Editing a minibinder against an acidic leucine-rich nuclear phosphoprotein 32

The surface our binder covers is the exposed edge of a β-sheet, with hydrophobic side chains and loops beside it. It belongs to our target, a member of the acidic leucine-rich nuclear phosphoprotein 32 family. Every structure and every effect on binding here is a computed prediction, not a measurement.

Here is the target: CIASSERRSRMDMKKRIHLECIVLQVKELVLDNCRSNEGKIEGLTDEFEELEFLSTINVGLTTVAHLPKLKKLKKLELSDNRISGGLEVLADKCPNLTHLNLSGNKIKDLSTIEPLKELGSLKSLDLFNCEVTNLNEYRDNGGKYRCISAN

And here is our starting minibinder, of 88 residues: SNEAKVRVVAPMKAKLSEEQVKEFKEKLKEKLEEYGFKNIEINIKKIKEKKDYYVYKVKVRAIILYSHLYKLKHLKEIFKDVLKEVLQ

The predicted pose of the binder on its target:
């Protein structure tokens, strides 16, 4: 009966494996037009470790310092917030970012976006409707900052 | 304005008939609605065939209130419970 017992045990194990092998991955999260609290969005935590796309358009953000670490994040939509600086943290929080949309924010100086050079995978940066695009230095070099993905 | 769009990808190992896949989809939608998800779109595709089971790629797109995002932690149990019901 040992061989019979072992065969039943193998059958039971296969059945349990089928029932327990569901893997959940949250890859996209859109939280547009919700409310942030001092740069923190309730419910947005580093437990979303598989997240590839995050949108927080028009949520009143003044900083990105409180974003959780999202190591697989590729696209980040931050349009129509009130961000004026602190972009250096993105290299730590979202190191694999390829697309960053900061359109409609309060970015006034080229020095503010200089830390984005640390994002080695960044292909696209959108600064449309930010004051920085009105600077002569930006206009003279605008293709460099707006069209990173072109190279 | 207080809603989150969620996309979930869940590999599922099971051996289901085409009718059972349809039943799983319908029951999953009903269960997700009970948890407050809305505008639910479910796509299920068989991506591998093994001797004893198939591997399905289950994609769910839905909307849920921002204040209810913590409910995402329950999705695994919801999927499992619906699968058990379909297999009975």
């Amino acid at each position: 009966c040992i061989a019979s017992s072992e065969r039943r045990s193998r059958m039971d194990m296969k059945k349990r494996i089928h029932l327990e092998c569901i893997v959940l991955q949250v890859k996209e999260l859109v939280l547009d037009n919700c409310r942030s609290n001092e740069g923190k969005i309730e419910g947005l935590t580093d437990e979303f470790e598989e997240l590839e796309f995050l949108s927080t358009i028009n949520v009143g953000l003044t900083t990105v310092a409180h974003l959780p670490k999202l190591k697989k994040l590729k696209k980040l939509e931050l349009s129509d917030n009130r961000i004026s600086g602190g972009l250096e943290v993105l290299a730590d929080k979202c190191p694999n970012l390829t697309h960053l949309n900061l359109s409609g924010n309060k970015i006034k100086d080229l020095s503010t976006i200089e830390p984005l050079k640390e994002l080695g995978s960044l292909k696209s940066l959108d600064l449309f409707n930010c004051e920085v695009t009105n600077l002569n230095e930006y206009r003279d070099n605008g293709g460099k900052y707006r069209c990173i993905s072109a190279n | 304005s207080n809603e989150a769009k969620v996309r979930v990808v869940a590999p599922m190992k099971a051996k289901l008939s085409e009718e059972q896949v349809k039943e799983f989809k319908e029951k999953l939608k009903e269960k997700l609605e009970e948890y407050g998800f809305k505008n639910i779109e479910i796509n299920i595709k068989k991506i591998k065939e093994k001797k004893d089971y198939y591997v399905y790629k289950v994609k769910v797109r839905a909307i849920i209130l921002y204040s209810h995002l913590y409910k995402l932690k329950h999705l695994k149990e919801i999927f499992k419970d619906v699968l058990k019901e379909v297999l009975q």

The binder's first strand runs along that edge, with Lys5, Arg7 and Val9 making backbone hydrogen bonds. Its loop residue Tyr66 sits among target Leu31, Cys34, Ile41 and Glu42, and its second helix lays leucines against target Leu24, Leu31 and Phe48. Each round edits the baseline, our best binder so far, and edits carry forward only when they improve on it.

Round 1. We begin with Ala4→Arg/Ala10→Arg, which is predicted to weaken binding greatly. Both alanines lie on the first strand, Ala4 grazing target Leu29 to Leu31 and Ala10 grazing target Val23. With the arginines, the binder cannot be placed with confidence. Long, charged side chains may not fit along this edge, though either edit could be responsible.

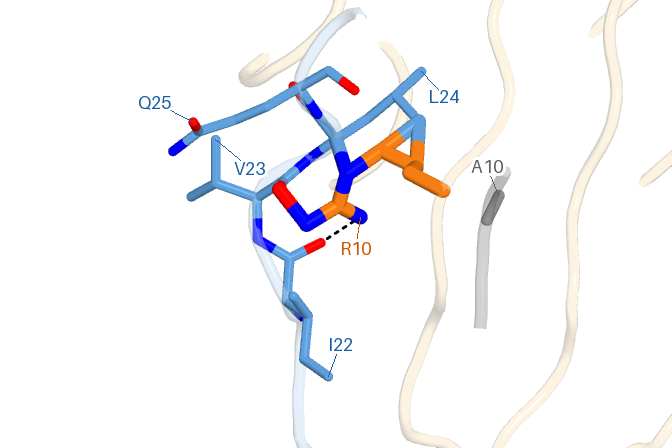
Ala10→Arg beside target Ile22 to Gln25, with the old side chain gray, the new one orange and target residues blue. Here and below, any dashes link polar atoms that lie close in one sampled model; the text counts only contacts that most of the models share.

Round 2. With Leu72→Glu/Leu83→Lys, both in the second helix, predicted affinity decreases sharply. In the baseline, Leu72 rests against target Phe48, while Leu83 has no consistent partner. The variant has no reliable docking position, perhaps because a carboxylate is a poor replacement for leucine against an aromatic ring.

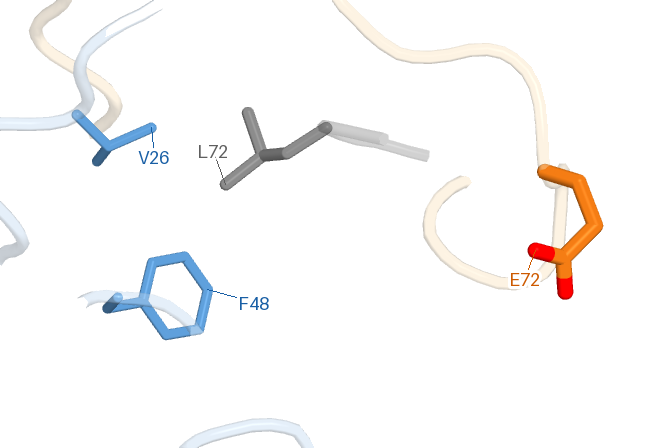
Leu72→Glu near target Val26 and Phe48, with the variant overlaid on the earlier pose.

Round 3. Glu3→Ile/Lys5→Leu, on the first strand, leaves predicted affinity about the same. Leu5 keeps the lysine's backbone hydrogen bond and packing with target Val30, and Ile3 only brushes target Asp32. Backbone pairing needs no particular side chain, which may explain the tolerance. New contacts elsewhere, with target Leu29 and Ile22, bring no evident benefit.

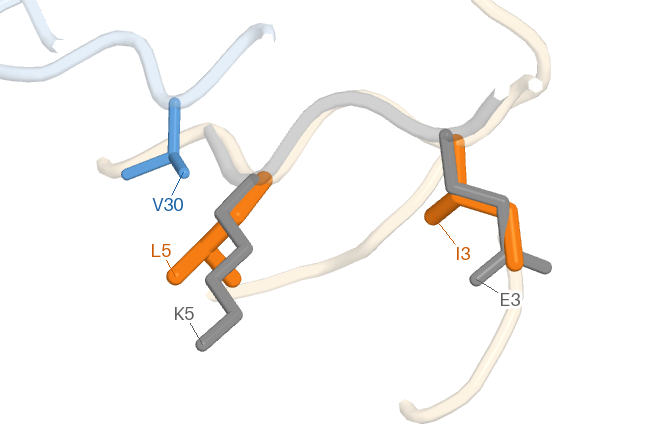
Glu3→Ile/Lys5→Leu, shown with target Val30.

Round 4. Tyr66→Phe/Leu72→Asn is predicted to destabilize the complex severely, and no dependable arrangement emerges. Phenylalanine lacks the hydroxyl that probably makes Tyr66's hydrogen bond to the backbone of target Glu42. Asparagine puts a polar amide where leucine meets target Phe48. Either loss could matter.

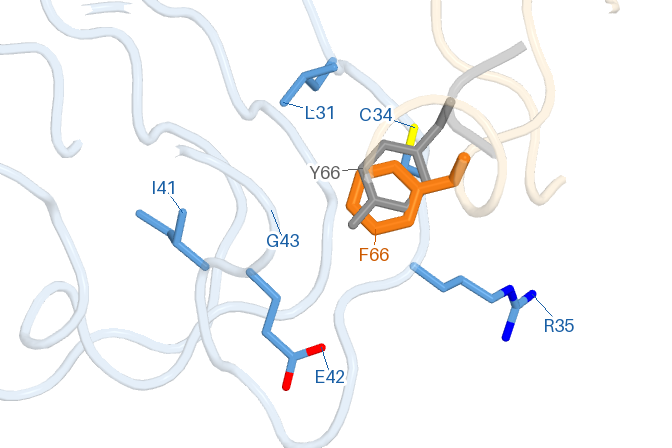
Tyr66→Phe among target Leu31, Cys34, Ile41 and Glu42.

Round 5. The Val9→Leu/Lys84→Arg variant is predicted to bind about as tightly as the baseline. Val9 pairs with the backbone of target Gln25 and leans on Lys27, whereas Leu9 merely skims that stretch. On the helix, Arg84 grazes target Leu19 and binder Leu83 gains target Ile22, so gains and losses may cancel.

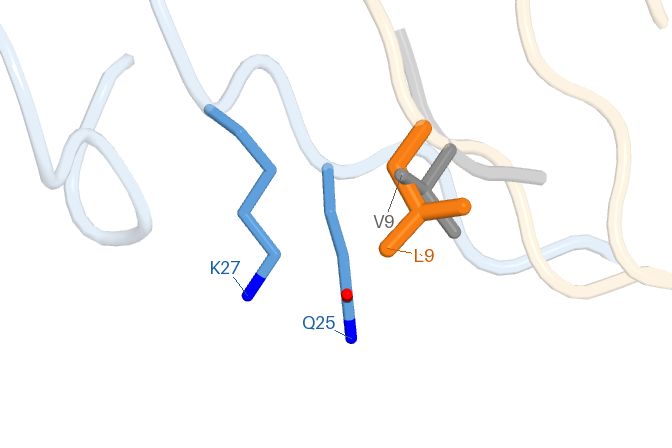
Val9→Leu next to target Gln25 and Lys27.

Round 6. For Glu3→Arg/Tyr53→Val, predicted affinity is essentially unchanged. Binder position 3 makes only glancing contact with either charge, and loop position 53 has no lasting contact before or after. Both appear peripheral.

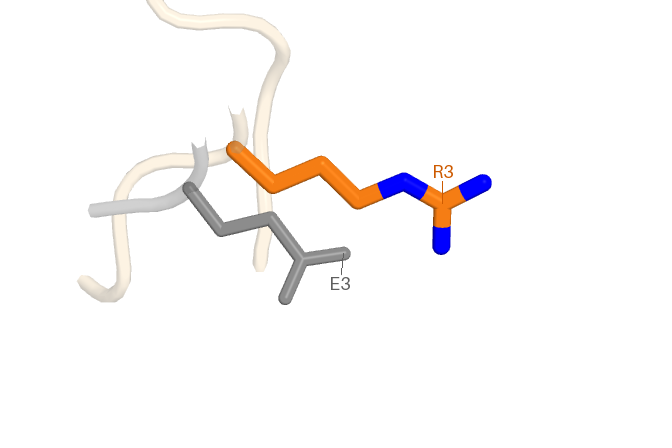
Glu3→Arg, with no target residue near enough to draw.

Round 7. Ala10→Glu/Lys80→Asp gives a much lower predicted affinity. The original residues lightly touch target Val23 and Glu20, respectively, and the variant's placement is uncertain. Asp80, on the helix, might repel target Glu20, or Glu10 might be too large or too polar for its hydrophobic surroundings.

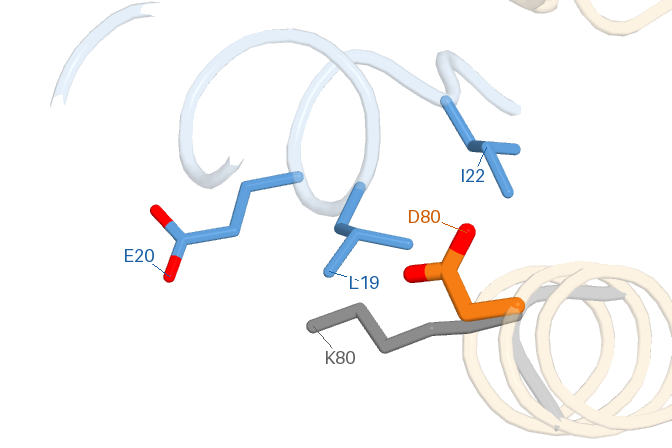
Lys80→Asp near target Leu19, Glu20 and Ile22, with the variant overlaid on the earlier pose.

Round 8. Now take Ala4→Val/Ala10→Leu, which is predicted to bind far more weakly. Again the alanines' light contacts give way to a complex that cannot be modelled confidently. These are the positions from round 1, but the replacements are uncharged, which suggests that bulk is a problem at one or both.

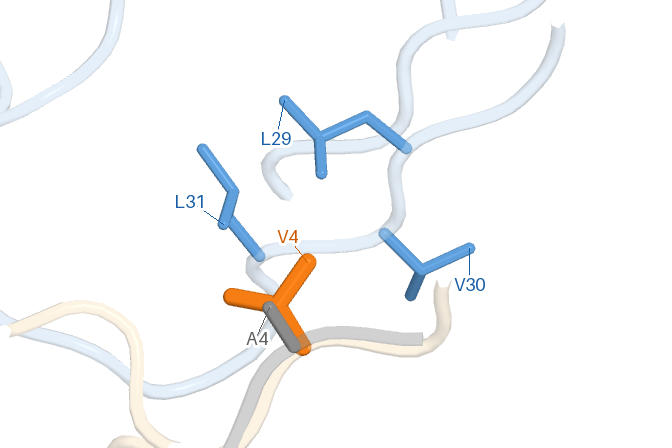
Ala4→Val by target Leu29, Val30 and Leu31, with the variant superposed on the earlier pose.

Round 9. With Asp52→Gly/Leu72→Lys, predicted affinity hardly moves. Loop position 52 stays out of the interface, but the binder docks differently, and Lys72 lies against target Ile22 instead of Phe48. Lysine's long hydrocarbon stem may allow that packing. This tells us little about tolerating charge in the original arrangement.

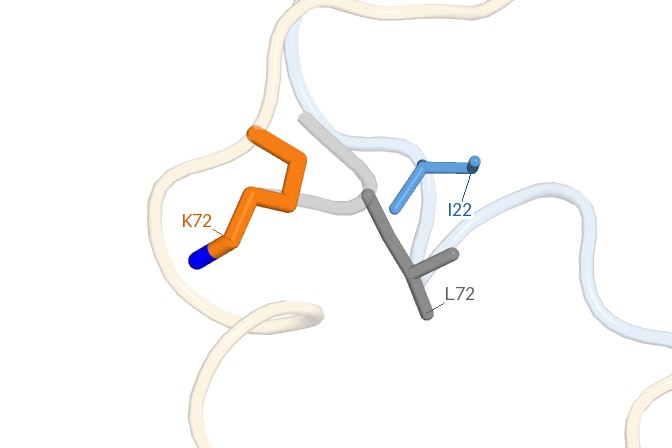
Leu72→Lys with target Ile22, the old binder overlaid on the new pose.

Round 10. Pro11→Ile/Gln88→Asn is predicted to strengthen binding greatly. Pro11 rests against target Val23, whereas Ile11 forms a backbone hydrogen bond with it. Proline has no amide hydrogen to donate and suits β-strands poorly, so replacing it plausibly extends the pairing. The terminal Asn88 just brushes target Lys15, though we cannot exclude a contribution. Both edits enter the baseline.

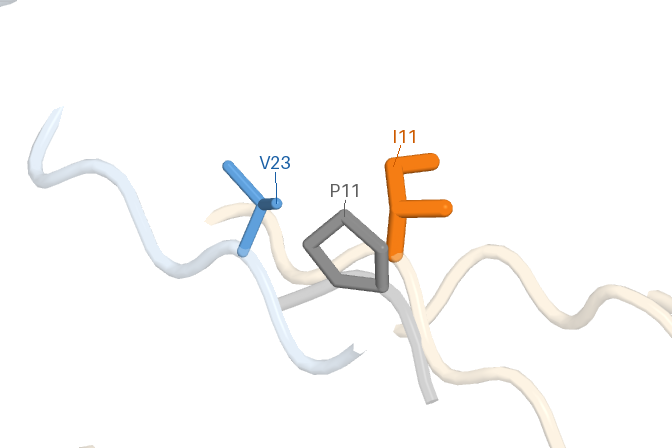
Pro11→Ile alongside target Val23.

Round 11. Ala10→Gly/Leu83→Phe makes no appreciable difference to predicted affinity. In our new baseline Ala10 nestles against target Leu24. Glycine gives that up and skims target Gln25 to Lys27 as the binder shifts. Phe83 engages target Ile22 more fully than leucine does, and binder Val8 gains target Val26, possibly compensating.

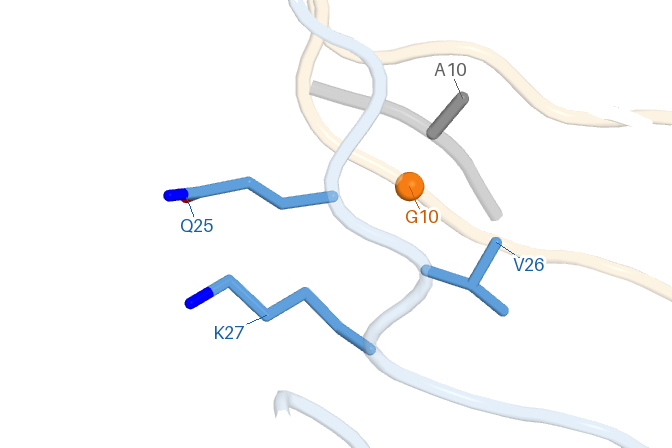
Ala10→Gly near target Gln25, Val26 and Lys27, the old binder superposed on the new pose.

Round 12. Under Arg7→Asn/Ala10→Leu, predicted affinity decreases steeply. Asn7 keeps the backbone bonds to target Lys27 and Glu28 but loses the salt bridge to Glu28. Leu10 still meets target Leu24, while binder Phe79 no longer does. The missing charge, crowding between strand and helix, or both could explain this.

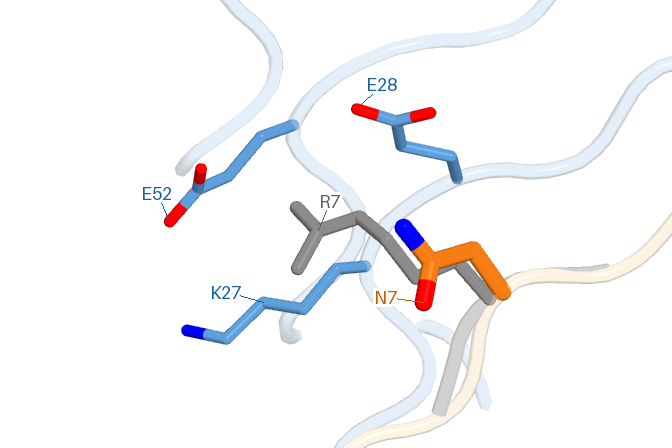
Arg7→Asn with target Lys27, Glu28 and Glu52.

Round 13. Tyr53→Thr/Phe79→Leu is predicted to weaken binding substantially. Loop position 53 still has no steady partner, and helix position 79 still touches target Leu24, so the contacts offer little explanation. Since valine is tolerated at 53, losing the ring at 79 is the likelier cause, though unproven.

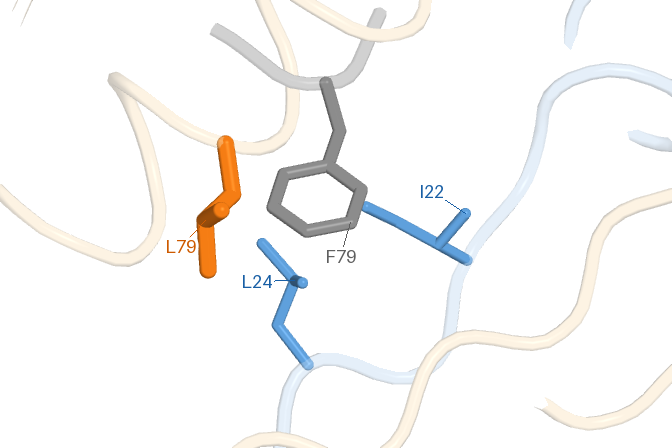
Phe79→Leu beside target Ile22 and Leu24.

Round 14. For Lys5→His/Lys73→Leu, predicted affinity is far lower. His5 retains the backbone bond to target Val30 and adds packing there. On the helix, Lys73 grazes target Glu47, while Leu73 lies against both Glu47 and Phe48. These added contacts don't explain the decline, although removing a positive charge near the glutamate might contribute.

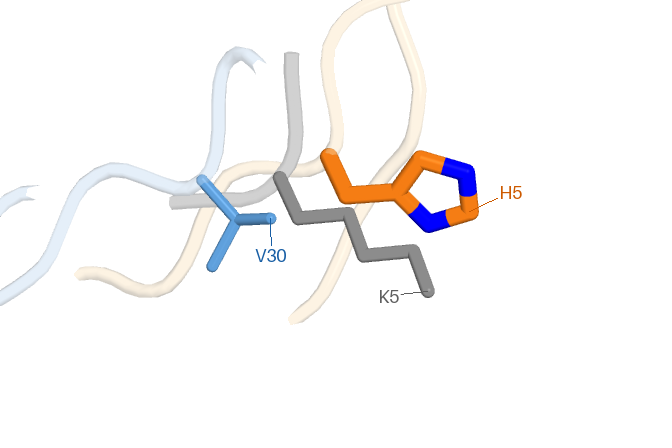
Lys5→His next to target Val30.

Round 15. The Arg7→Lys/Lys84→Asn variant is predicted to bind more tightly. Lys7 preserves arginine's backbone bonds and its salt bridge to target Glu28, as a flexible, positive side chain readily can. Helix position 84 has no consistent contact in either form. The contacts leave the gain unexplained, and both edits join the baseline.

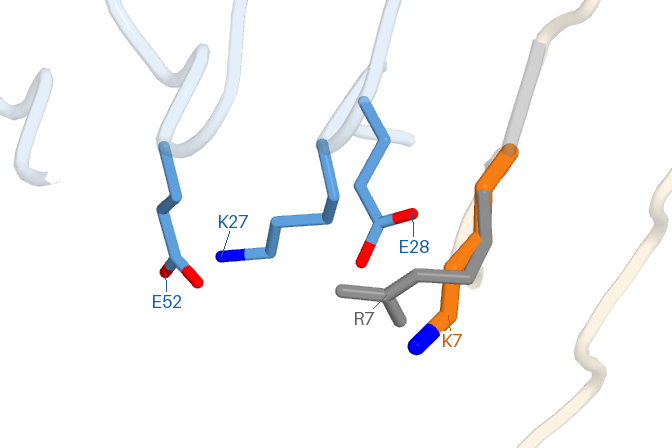
Arg7→Lys with target Lys27, Glu28 and Glu52.

Round 16. With Glu3→Arg/Phe79→His, predicted affinity stays roughly level. Arg3 skims target Val30 and Cys34, just as glutamate does. His79 keeps contact with target Leu24 but lets go of Ile22. Set beside the leucine of round 13, this hints that a flat ring matters more here than hydrophobicity alone.

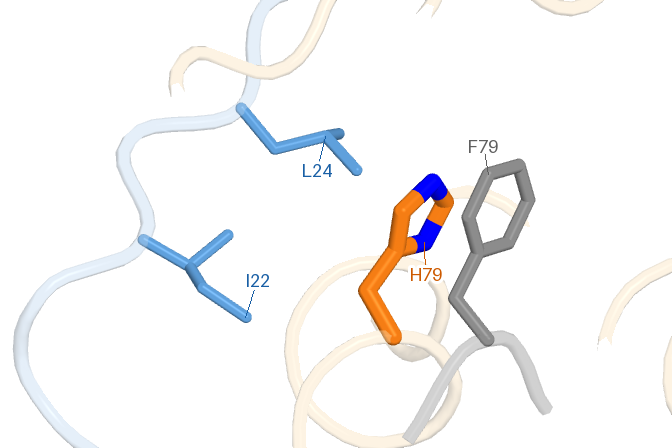
Phe79→His beside target Ile22 and Leu24.

Round 17. At the binder's amino terminus, Ser1→Thr/Asn2→Trp is predicted to destabilize the complex. Ser1's backbone hydrogen bond to target Asn33 disappears, while Trp2 settles against target Cys34, which asparagine only grazes. Accommodating the large ring may pull the terminus out of position.

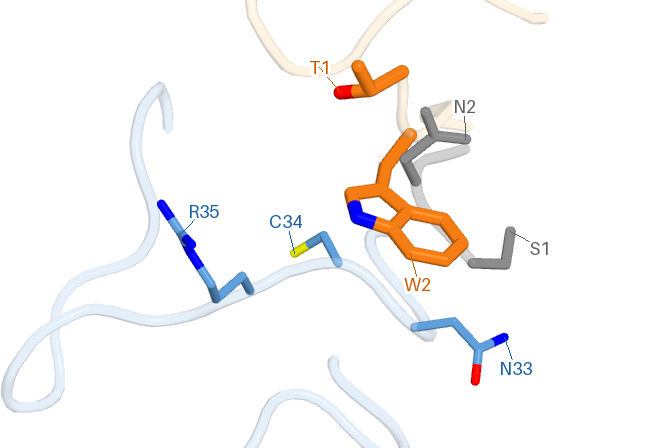
Ser1→Thr/Asn2→Trp near target Asn33, Cys34 and Arg35.

Round 18. Val8→Ile/Ala10→Met brings a large decrease in predicted affinity. Both strand positions still contact target Leu24, and Met10 also reaches Ile22. However, binder Phe79 loses target Ile22, binder Lys5 loses its packing against target Val30, and binder Arg61 loses a salt bridge to target Glu28. The extra bulk may be displacing its neighbours.

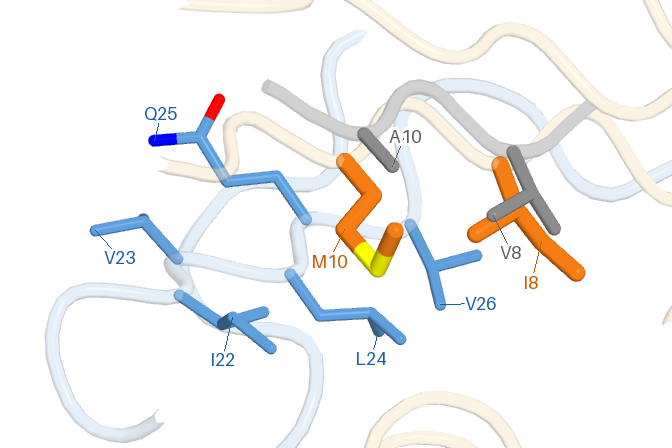
Val8→Ile/Ala10→Met along target Ile22 to Val26.

Round 19. Ala62→Ile/Leu72→Ile is predicted to stabilize the complex. Ile72 keeps the hydrophobic contact with target Phe48, and binder Leu69 now reaches that ring too, leaving target Leu31. Position 62, on the third strand, has no steady target contact but might alter the binder's internal packing. We cannot separate the edits, and both carry forward.

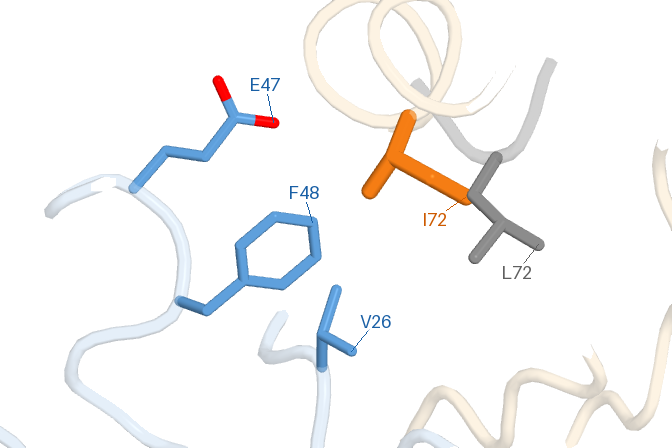
Leu72→Ile among target Val26, Glu47 and Phe48.

Our best design thus combines Arg7→Lys/Pro11→Ile/Ala62→Ile/Leu72→Ile/Lys84→Asn/Gln88→Asn. Its interface is modelled with confidence, and it is predicted to bind far more tightly than the start.

Here is its sequence: SNEAKVKVVAIMKAKLSEEQVKEFKEKLKEKLEEYGFKNIEINIKKIKEKKDYYVYKVKVRIIILYSHLYKIKHLKEIFKDVLNEVLN

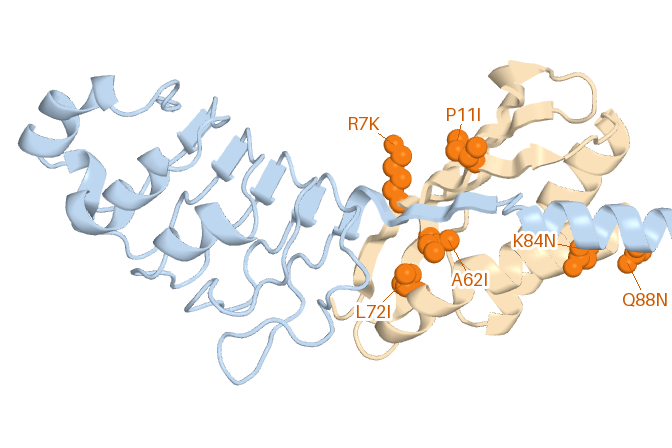
The whole final complex, with the target pale blue, the binder pale orange and side chains that differ from the start as orange spheres.

So what does this target want? The predictions favor a long paired strand, with binder positions 5, 7, 9, 11 and 13 hydrogen-bonded to the target's backbone between Cys21 and Val30. They favor a strand-forming residue such as isoleucine at 11, and positive side chains at 7 and 61 facing target Glu28.

Beside that strand, they favor hydrophobic cover. Binder Leu69 and Ile72 meet target Phe48, while binder Val8, Ala10, Met12, Leu75, Leu83 and a ring at 79 gather around target Ile22 and Leu24. The helix's far end reaches target Met13, and binder Tyr66 supplies both packing and a hydrogen bond among the target's loops.

Because the edits come in pairs, the cautions are inferences. Avoid proline within the pairing strand, glutamate or asparagine at 72, and trading a backbone hydrogen bond for bulk. Above all, keep binder position 10 small, since every variant with something larger than alanine there is predicted to bind far more weakly.